The surface this nanobody covered was built mostly from helices, rich in tryptophan and other aromatic side chains, with proline-bearing loops alongside. It belonged to a bacterial SRPBCC domain-containing protein. All the structures and outcomes here were computed by a model, and none was measured.

The target sequence: MATLHHQVWIDAPVEKVYAALSSAEGLGQWWAPHTTSETDEGLVLSHSPGPAHGDVQMKVLERTPHRRIEWEIISTHPASSPASAWTGTRIVFELATLPSPGHWLGMDNAGQPMTVLNFRHAGWNEDSEFLGFCNYAWGVTLDMLRQWCESKD

The starting nanobody: QVQLQESGGGLVQPGGSLRLSCAASGLNPRDNDMGWFRQAPGKEREFVAMIYLLIGSTDYADSVKGRFTISRDNGKNTVYLQMDSLKPEDTAVYYCAAIVINPSGYTYSDRNASWGQGTQVTVSS

The two are predicted to dock like this:
């Protein structure tokens, strides 16, 4: 069993980073359009990676404001899709604030806090052919989150 | 600053062939999948073909399977669509698209796509 880890340093307030992660509209700004549905088992976020893959459905397990979001992947997918490796996995966003990182990071944000995102995608089969691809693609996608959060709009 | 420039459209008889090209600039070719969409007058833009960089695979709309082939020039950020056995119903404006890769697969979402200006393909006797 394997876990993908990414740490992302974001020059934006933790409230903006949380807003980008905590709703379908927020997710749509940097990752992909999402819809929500309420089910007997809780809130489910859905997005389509394309018609060949089926909809990825993510049950929301936790939304602790400005601190933590956790999803469980509850959908199943064709074996040829990278999404097939996601079934039963967990996606976790943990947020923390660094209170003045500029002097030792070389960044021009003196006196302004920075958000540190600790991302995990846990519960992988370590032999999955998609592990390397998803690790790389998460890096690209999380950089888009950083760019969105650092933009004026 | 992503720019996509299509070429290769034109008028061709039924049964003929065309080769479309799309040159991309202002993007990282490792972070983008590329493909072709088309739009006939009065219809919605529809998927034609996609080439996925990191998966190393291609995908085609059912209506073009066996007749169209998508390929990519690894050295020049260029995608091609070889169109054989053309039919009148293939008449459309063909758009090149660059779509940022997605960890769960790929998406046809306009939000993360860059589009070319389009090139006209007309199949008529």
């Amino acid at each position: 069993m394997a876990t993908l880890h990414h740490q992302v340093w974001i020059d934006a307030p933790v409230e903006k980073v949380y807003a980008a992660l905590s709703s379908a509209e927020g997710l749509g700004q940097w990752w992909a359009p999402h819809t929500t549905s309420e089910t007997d088992e809780g809130l489910v976020l859905s997005h389509s990676p394309g018609p060949a893959h089926g909809d990825v459905q993510m049950k929301v397990l936790e939304r602790t404001p400005h601190r933590r979001i956790e999803w469980e992947i509850i959908s199943t997918h064709p074996a040829s899709s990278p999404a097939s490796a996601w079934t039963g996995t967990r996606i976790v966003f943990e947020l923390a604030t660094l209170p003045s990182p500029g002097h030792w990071l070389g960044m021009d944000n003196a006196g302004q806090p920075m958000t540190v995102l600790n991302f995990r995608h846990a519960g992988w089969n370590e032999d999955s052919e998609f592990l390397g691809f998803c690790n790389y693609a998460w890096g690209v996608t999380l950089d888009m989150l950083r760019q969105w959060c650092e933009s004026k709009d | 600053q992503v720019q996509l420039q299509e070429s290769g459209g034109g008028l061709v008889q039924p049964g003929g062939s065309l080769r479309l090209s799309c040159a991309a600039s202002g993007l990282n070719p490792r972070d983008n999948d590329m493909g072709w969409f088309r739009q006939a007058p009065g219809k919605e833009r529809e998927f034609v073909a996609m080439i996925y960089l990191l998966i190393g695979s291609t995908d085609y709309a059912d209506s073009v399977k066996g007749r169209f082939t998508i390929s990519r020039d690894n050295g020049k950020n260029t995608v091609y669509l070889q169109m054989d056995s053309l039919k009148p119903e293939d008449t459309a404006v063909y758009y090149c698209a660059a779509i940022v890769i997605n960890p769960s697969g790929y998406t046809y979402s306009d939000r993360n796509a860059s589009w070319g200006q389009g090139t006209q393909v007309t199949v008529s006797s």

Numbering runs sequentially along each chain, with no antibody scheme. The binder's CDR3 made most of the contacts, while CDR1 and CDR2 met the helix carrying the target's Phe133 and Tyr136. Mutated residues are always the binder's, and the residues they touch are the target's. Each mutant was compared with the working design, the best one so far.

The first mutant changed asparagine 102 to tyrosine, where the amide had hydrogen-bonded to the target's Trp31. Predicted binding was weaker. The ring lay against Trp31, Ala32 and Pro49 without that bond, and the binder shifted, losing the bond from its Asp31 to Tyr136. Tyrosine was probably too bulky here.

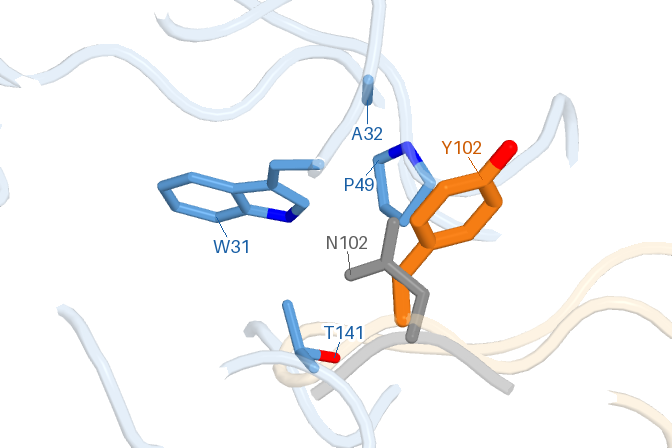
Asparagine 102 to tyrosine near Trp31, Ala32 and Pro49, with the old side chain gray, the new one orange and target residues blue. Dashes in these pictures mark polar contacts in a single prediction; the text goes by what most predictions agree on, which may be fewer bonds.

Next came arginine 111 to lysine. The arginine had rested on Gly28 and hydrogen-bonded to its backbone. Predicted binding was essentially unchanged, and arginine stayed. Lysine only grazed Gly28 and Gln29, so that bond seemed to count for little.

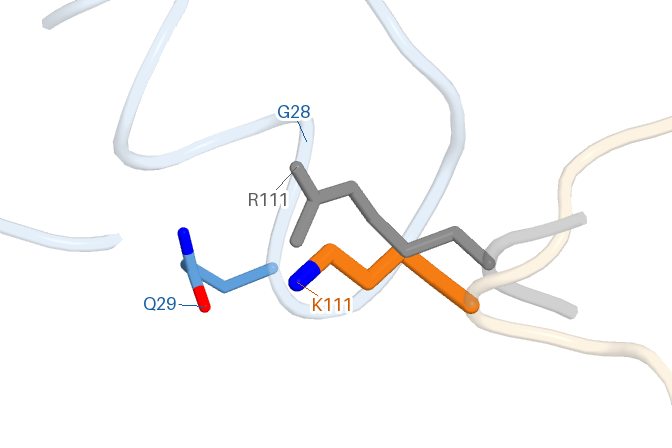
Arginine 111 to lysine beside the target's Gly28 and Gln29.

One mutant combined proline 103 to glycine, serine 104 to alanine and tyrosine 108 to tryptophan. The proline had nestled among Trp86, Ala137, Trp138 and Thr141, the serine had bonded to His47 and touched Trp86, and the tyrosine had lain on Pro51. The calculation strongly disfavored it, and could not place the binder reliably. Emptying the proline's pocket and loosening the loop may have contributed.

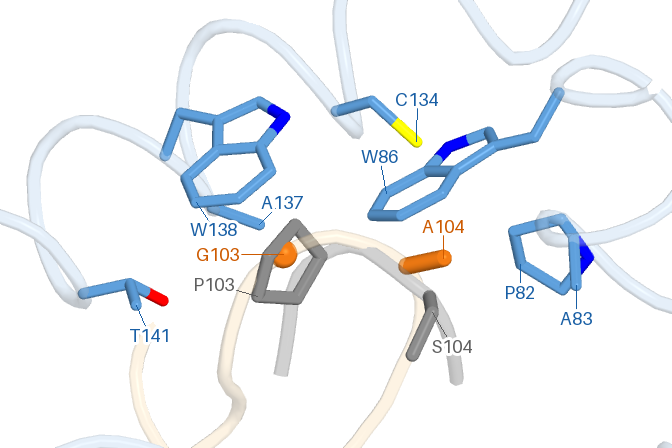
Proline 103 to glycine and serine 104 to alanine near the target's Trp86, Ala137 and Trp138.

The same stretch then took asparagine 102 to isoleucine, proline 103 to tryptophan and serine 104 to lysine, replacing the residues that met Trp31, the Trp138 pocket and His47. The predicted loss was large, again with no trustworthy binding mode. These side chains likely needed more room than the pocket offered.

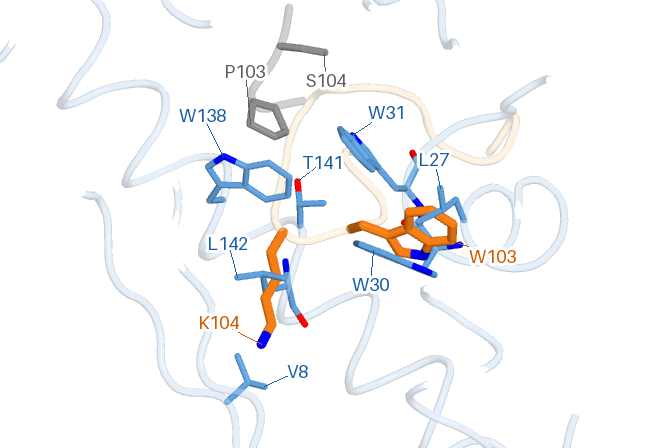
Proline 103 to tryptophan and serine 104 to lysine, laid onto the earlier design's pose, near the target's Trp30, Trp31 and Trp138.

Valine 100 to proline altered a residue that just brushed Val140. The calculation saw no real difference, so valine remained. Proline did pack against Met144, but that contact was apparently not enough.

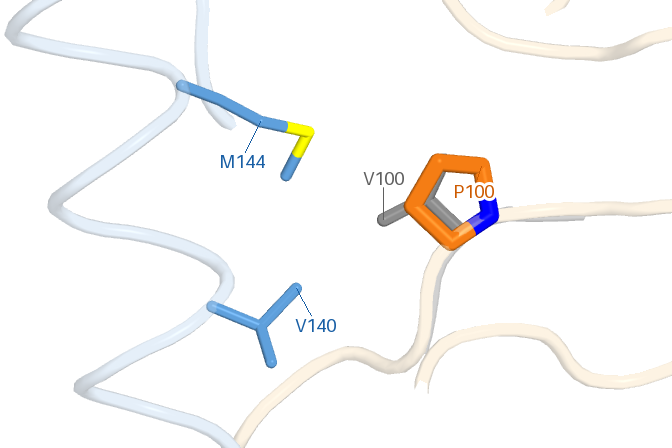
Valine 100 to proline beside the target's Val140 and Met144.

Isoleucine 55 to phenylalanine came with aspartate 59 to tyrosine and tyrosine 106 to isoleucine. Ile55 had touched Pro82 and Phe133, Asp59 had skimmed Ala52, and Tyr106 had lain on Gly50 and His53, pairing its backbone with Pro49 and Gly50. The set was expected to hurt. Phe55 moved to Tyr136, Tyr59 hardly reached the target, and Ile106 kept only the Gly50 backbone bond. The lost ring packing may have mattered, though the binder's Asp31 also lost its bond to Tyr136.

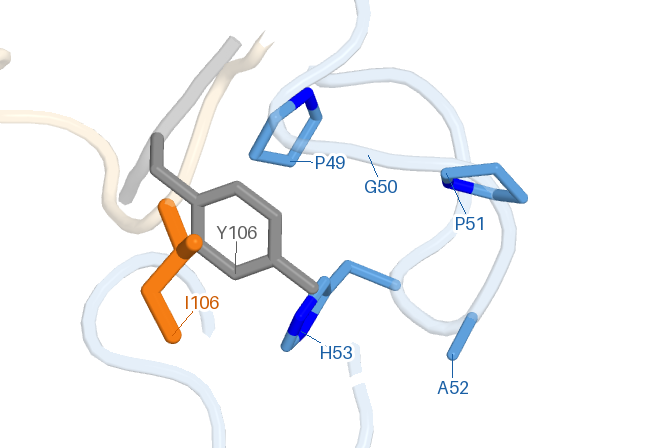
Tyrosine 106 to isoleucine along the target loop from Pro49 to His53.

Another mutant joined threonine 107 to valine, serine 109 to asparagine and asparagine 112 to leucine. Thr107 had bonded to the Ser48 backbone, Ser109 had touched Pro33, and Asn112 had hovered near Trp30, Trp31 and Met144. Predicted binding was improved, and this became the working design. Val107 packed on Ala32 and Pro49, Leu112 settled on Trp31, and Asn109 hydrogen-bonded to the backbone of Gly28 and Trp31. Nonpolar side chains on nonpolar surface, with an amide meeting backbone, offered a plausible explanation, though the credit could not be divided. Meanwhile, the binder's Ile55 slipped off Phe133.

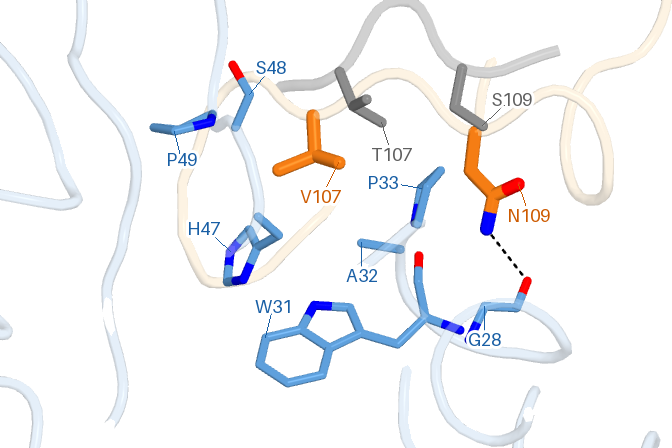
Threonine 107 to valine and serine 109 to asparagine near the target's Gly28, Trp31, Ala32 and Pro49.

Isoleucine 101 to phenylalanine was tried with proline 103 to glycine and tyrosine 106 to serine. Ile101 had covered Tyr136, Ala137 and Val140, Pro103 had filled its pocket, and Tyr106 had touched His53 and Pro82. Predicted binding was far weaker, and the pose was uncertain. Every mutant lacking Pro103 had now fared this way, which suggested an anchor, although it was never changed alone.

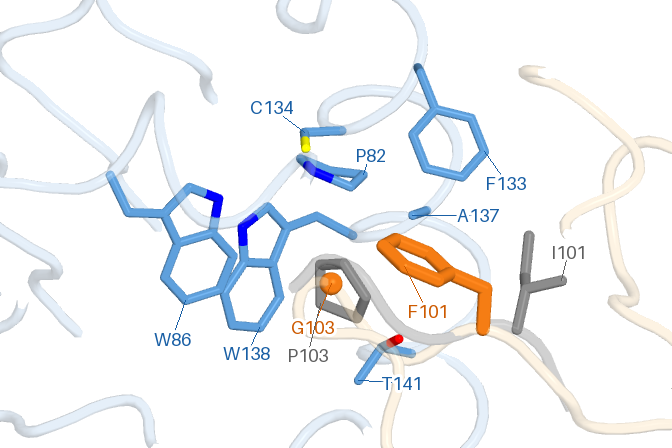
Proline 103 to glycine and isoleucine 101 to phenylalanine near the target's Trp86, Ala137 and Trp138.

In CDR2, isoleucine 55 to leucine replaced a residue that by now had no stable partner. The calculation favored it, and it joined the working design. Leucine packed against Phe133, presumably because branching farther from the backbone let a side chain of the same size reach the ring.

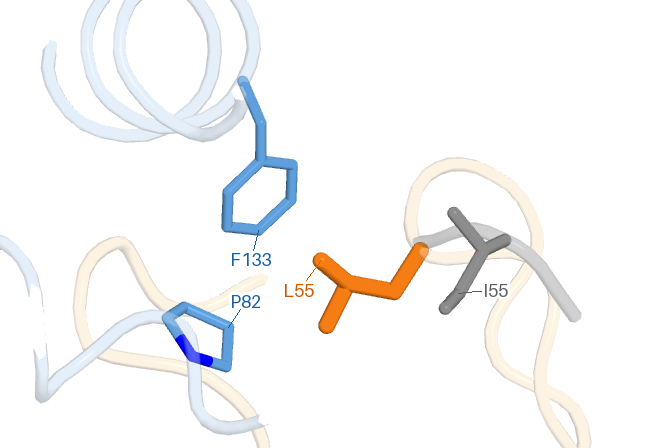
Isoleucine 55 to leucine beside the target's Pro82 and Phe133.

Isoleucine 101 to valine was paired with tyrosine 106 to aspartate. Ile101 still spanned Tyr136, Ala137 and Val140, while Tyr106 lay on His53 and shared a backbone bond with Pro49. A large predicted loss followed. Val101 gained a backbone bond to Thr141 but lost Tyr136, and Asp106 bonded to His53 but lost the Pro49 pairing. The new bonds probably could not repay the smaller nonpolar surface.

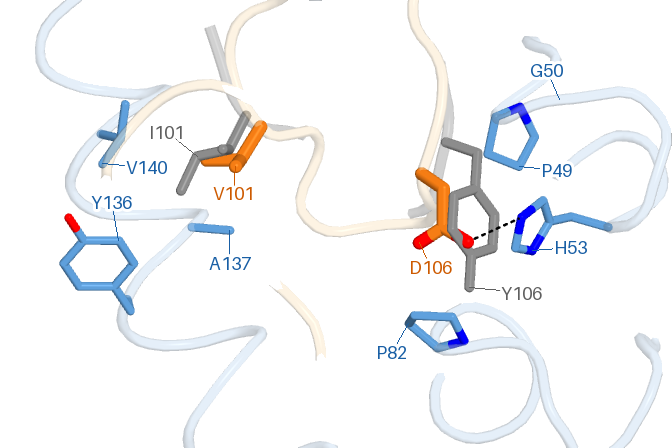
Isoleucine 101 to valine and tyrosine 106 to aspartate near the target's His53, Tyr136 and Val140.

Asparagine 28 to threonine, serine 57 to threonine and tyrosine 108 to phenylalanine all lay at the fringe. Asn28 had grazed Tyr136, Tyr108 had grazed Pro33, and Ser57 had no lasting contact. Predicted binding was reduced. Neither threonine engaged the target, and Phe108 stayed marginal. The binder's Asp31 lost hold of Tyr136 and Val140, hinting at an indirect effect on CDR1.

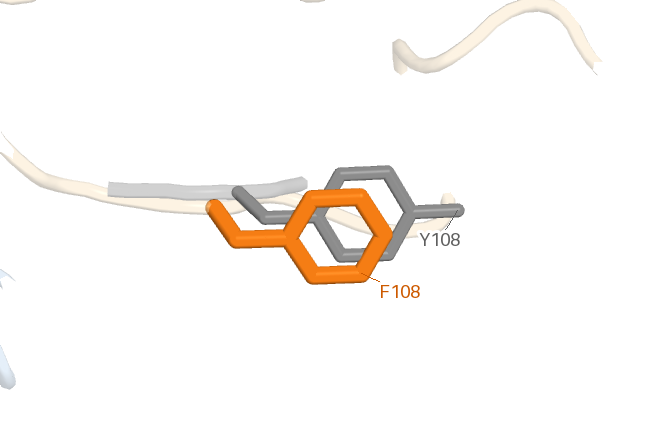
Tyrosine 108 to phenylalanine, with no target residue close enough to be drawn.

Tyrosine 106 to aspartate returned with arginine 111 to lysine, removing the ring on His53 and an arginine that now bonded to Gln29. This pair was disfavored by the calculation. Asp106 bonded to His53 and kept the Pro49 pairing, while lysine made only glancing contact. Since lysine had been neutral earlier, aspartate was the likelier cause, although the arginine's partner had since changed.

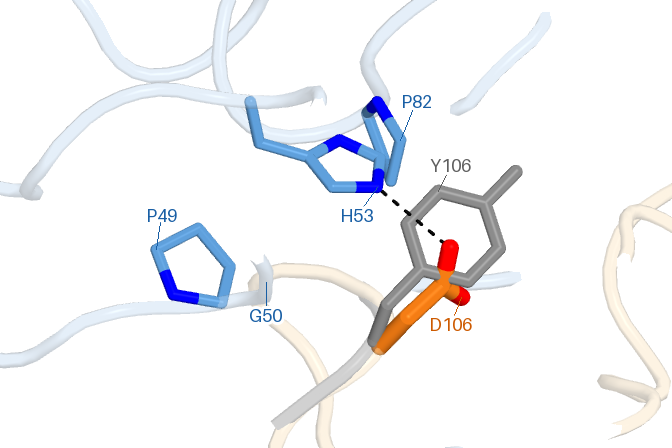
Tyrosine 106 to aspartate near the target's Pro49, His53 and Pro82.

A related mutant carried asparagine 28 to threonine, tyrosine 106 to aspartate and arginine 111 to lysine, at positions that had met Tyr136, His53 and Gln29 respectively. It was expected to hurt badly. Asp106 bonded to Pro49, Gly50 and His53, Lys111 stayed peripheral, and Thr28 found no steady partner. The threonine alone distinguished this from the previous mutant, so it seemed to add a cost that the contacts did not explain.

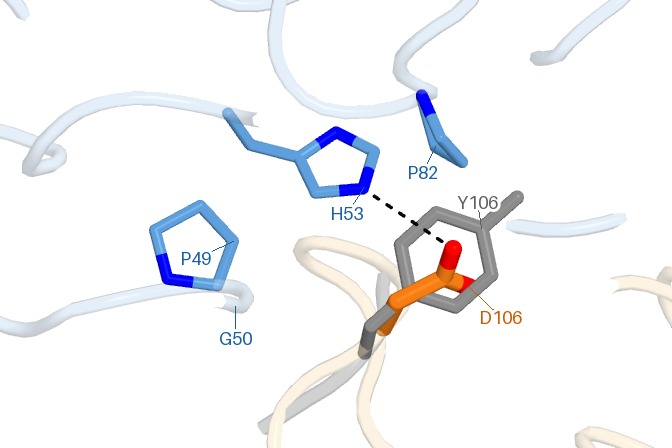
Tyrosine 106 to aspartate beside the target's Pro49, Gly50 and His53.

Asparagine 102 to serine revisited the hydrogen bond to Trp31. Predicted binding held about level, and the working design stood. Serine kept the bond, suggesting that either small polar side chain could do what tyrosine had not.

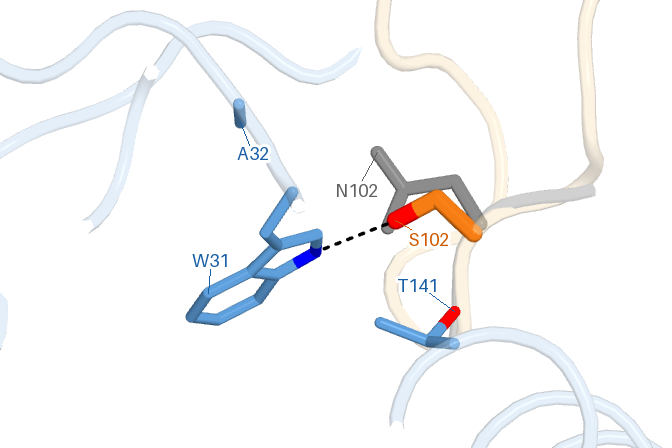
Asparagine 102 to serine near the target's Trp31, Ala32 and Thr141.

Arginine 30 to lysine accompanied leucine 54 to phenylalanine and leucine 55 to tyrosine. Arg30 had leaned on Tyr136, Leu54 on Phe133 and Tyr136, and Leu55 on Phe133. The result was a predicted loss. Lys30 nearly lost contact, Phe54 met Pro82, Phe130 and Phe133, and Tyr55 moved to Phe130. Giving up the packing on Tyr136 may have outweighed the new aromatic contacts.

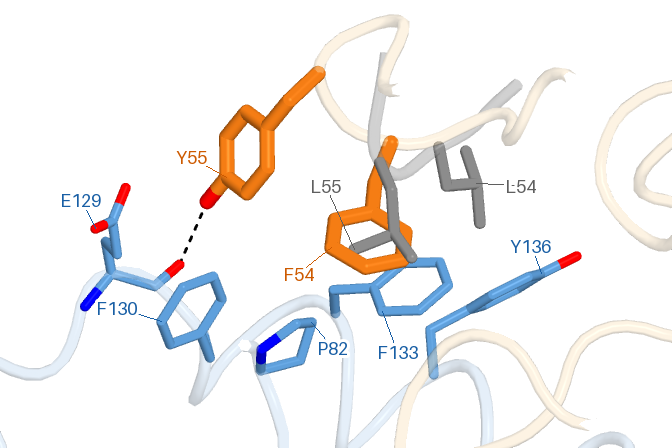
Leucine 54 to phenylalanine and leucine 55 to tyrosine near the target's Phe130, Phe133 and Tyr136.

Valine 100 to proline was then combined with asparagine 102 to serine. By now the valine packed on Met144, and the asparagine still bonded to Trp31. There was a predicted gain, and both mutations were kept. Those contacts persisted, and the binder's Arg111 reached Trp148. Each mutation had been neutral alone, though proline was tested on the starting design. Perhaps it stiffened the loop in a shape that suited its new neighbours.

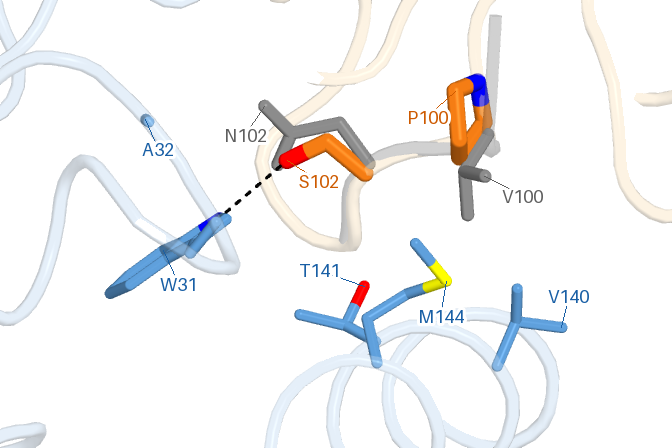
Asparagine 102 to serine and valine 100 to proline near the target's Trp31 and Met144.

Serine 104 to alanine came with tyrosine 106 to phenylalanine and asparagine 109 to tryptophan. Ser104 had bonded to His47, Tyr106 had packed on His53 and Pro82, and Asn109 had bonded to the Gly28 and Trp31 backbone. Predicted binding fell sharply. Ala104 touched Pro49 and Trp86, Phe106 lay on Pro49, and Trp109 had no consistent contact. The lost hydrogen bonds were a likely cause, despite new ones elsewhere.

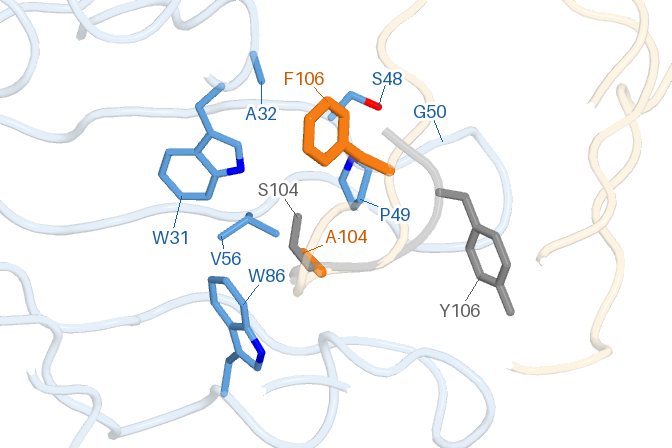
Serine 104 to alanine and tyrosine 106 to phenylalanine near the target's Pro49 and Trp86.

The best design overall carried Leu55, Pro100, Ser102, Val107, Asn109 and Leu112. Its predicted binding was far stronger than the starting design's, with a confidently modelled interface.

Its sequence: QVQLQESGGGLVQPGGSLRLSCAASGLNPRDNDMGWFRQAPGKEREFVAMIYLLLGSTDYADSVKGRFTISRDNGKNTVYLQMDSLKPEDTAVYYCAAIPISPSGYVYNDRLASWGQGTQVTVSS

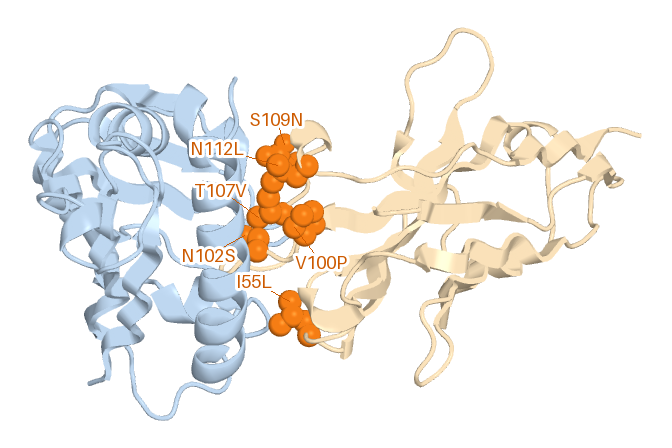
The final complex, with the target pale blue, the binder pale orange and side chains that differ from the start as orange spheres.

So what did this target want? The predictions favored a compact CDR3 core, with Ile101 across Tyr136, Ala137 and Val140, Pro103 among the target's tryptophans, and small polar residues at 102 and 104 bonding to Trp31 and His47. Around that core, they favored Pro100 on Met144 together with Ser102, Tyr106 on His53, and nonpolar Val107 and Leu112 flanking the backbone-binding amide of Asn109. Outside CDR3, they favored leucines at 54 and 55 against Phe133, and Asp31 bonded to Tyr136.

They disfavored mutants with bulky residues at 102 to 104, glycine at 103, aromatics at 55, aspartate at 106 or threonine at 28, though most of those changes were tested only in combination. Extra hydrogen bonds did not rescue predicted binding where packing had been given up.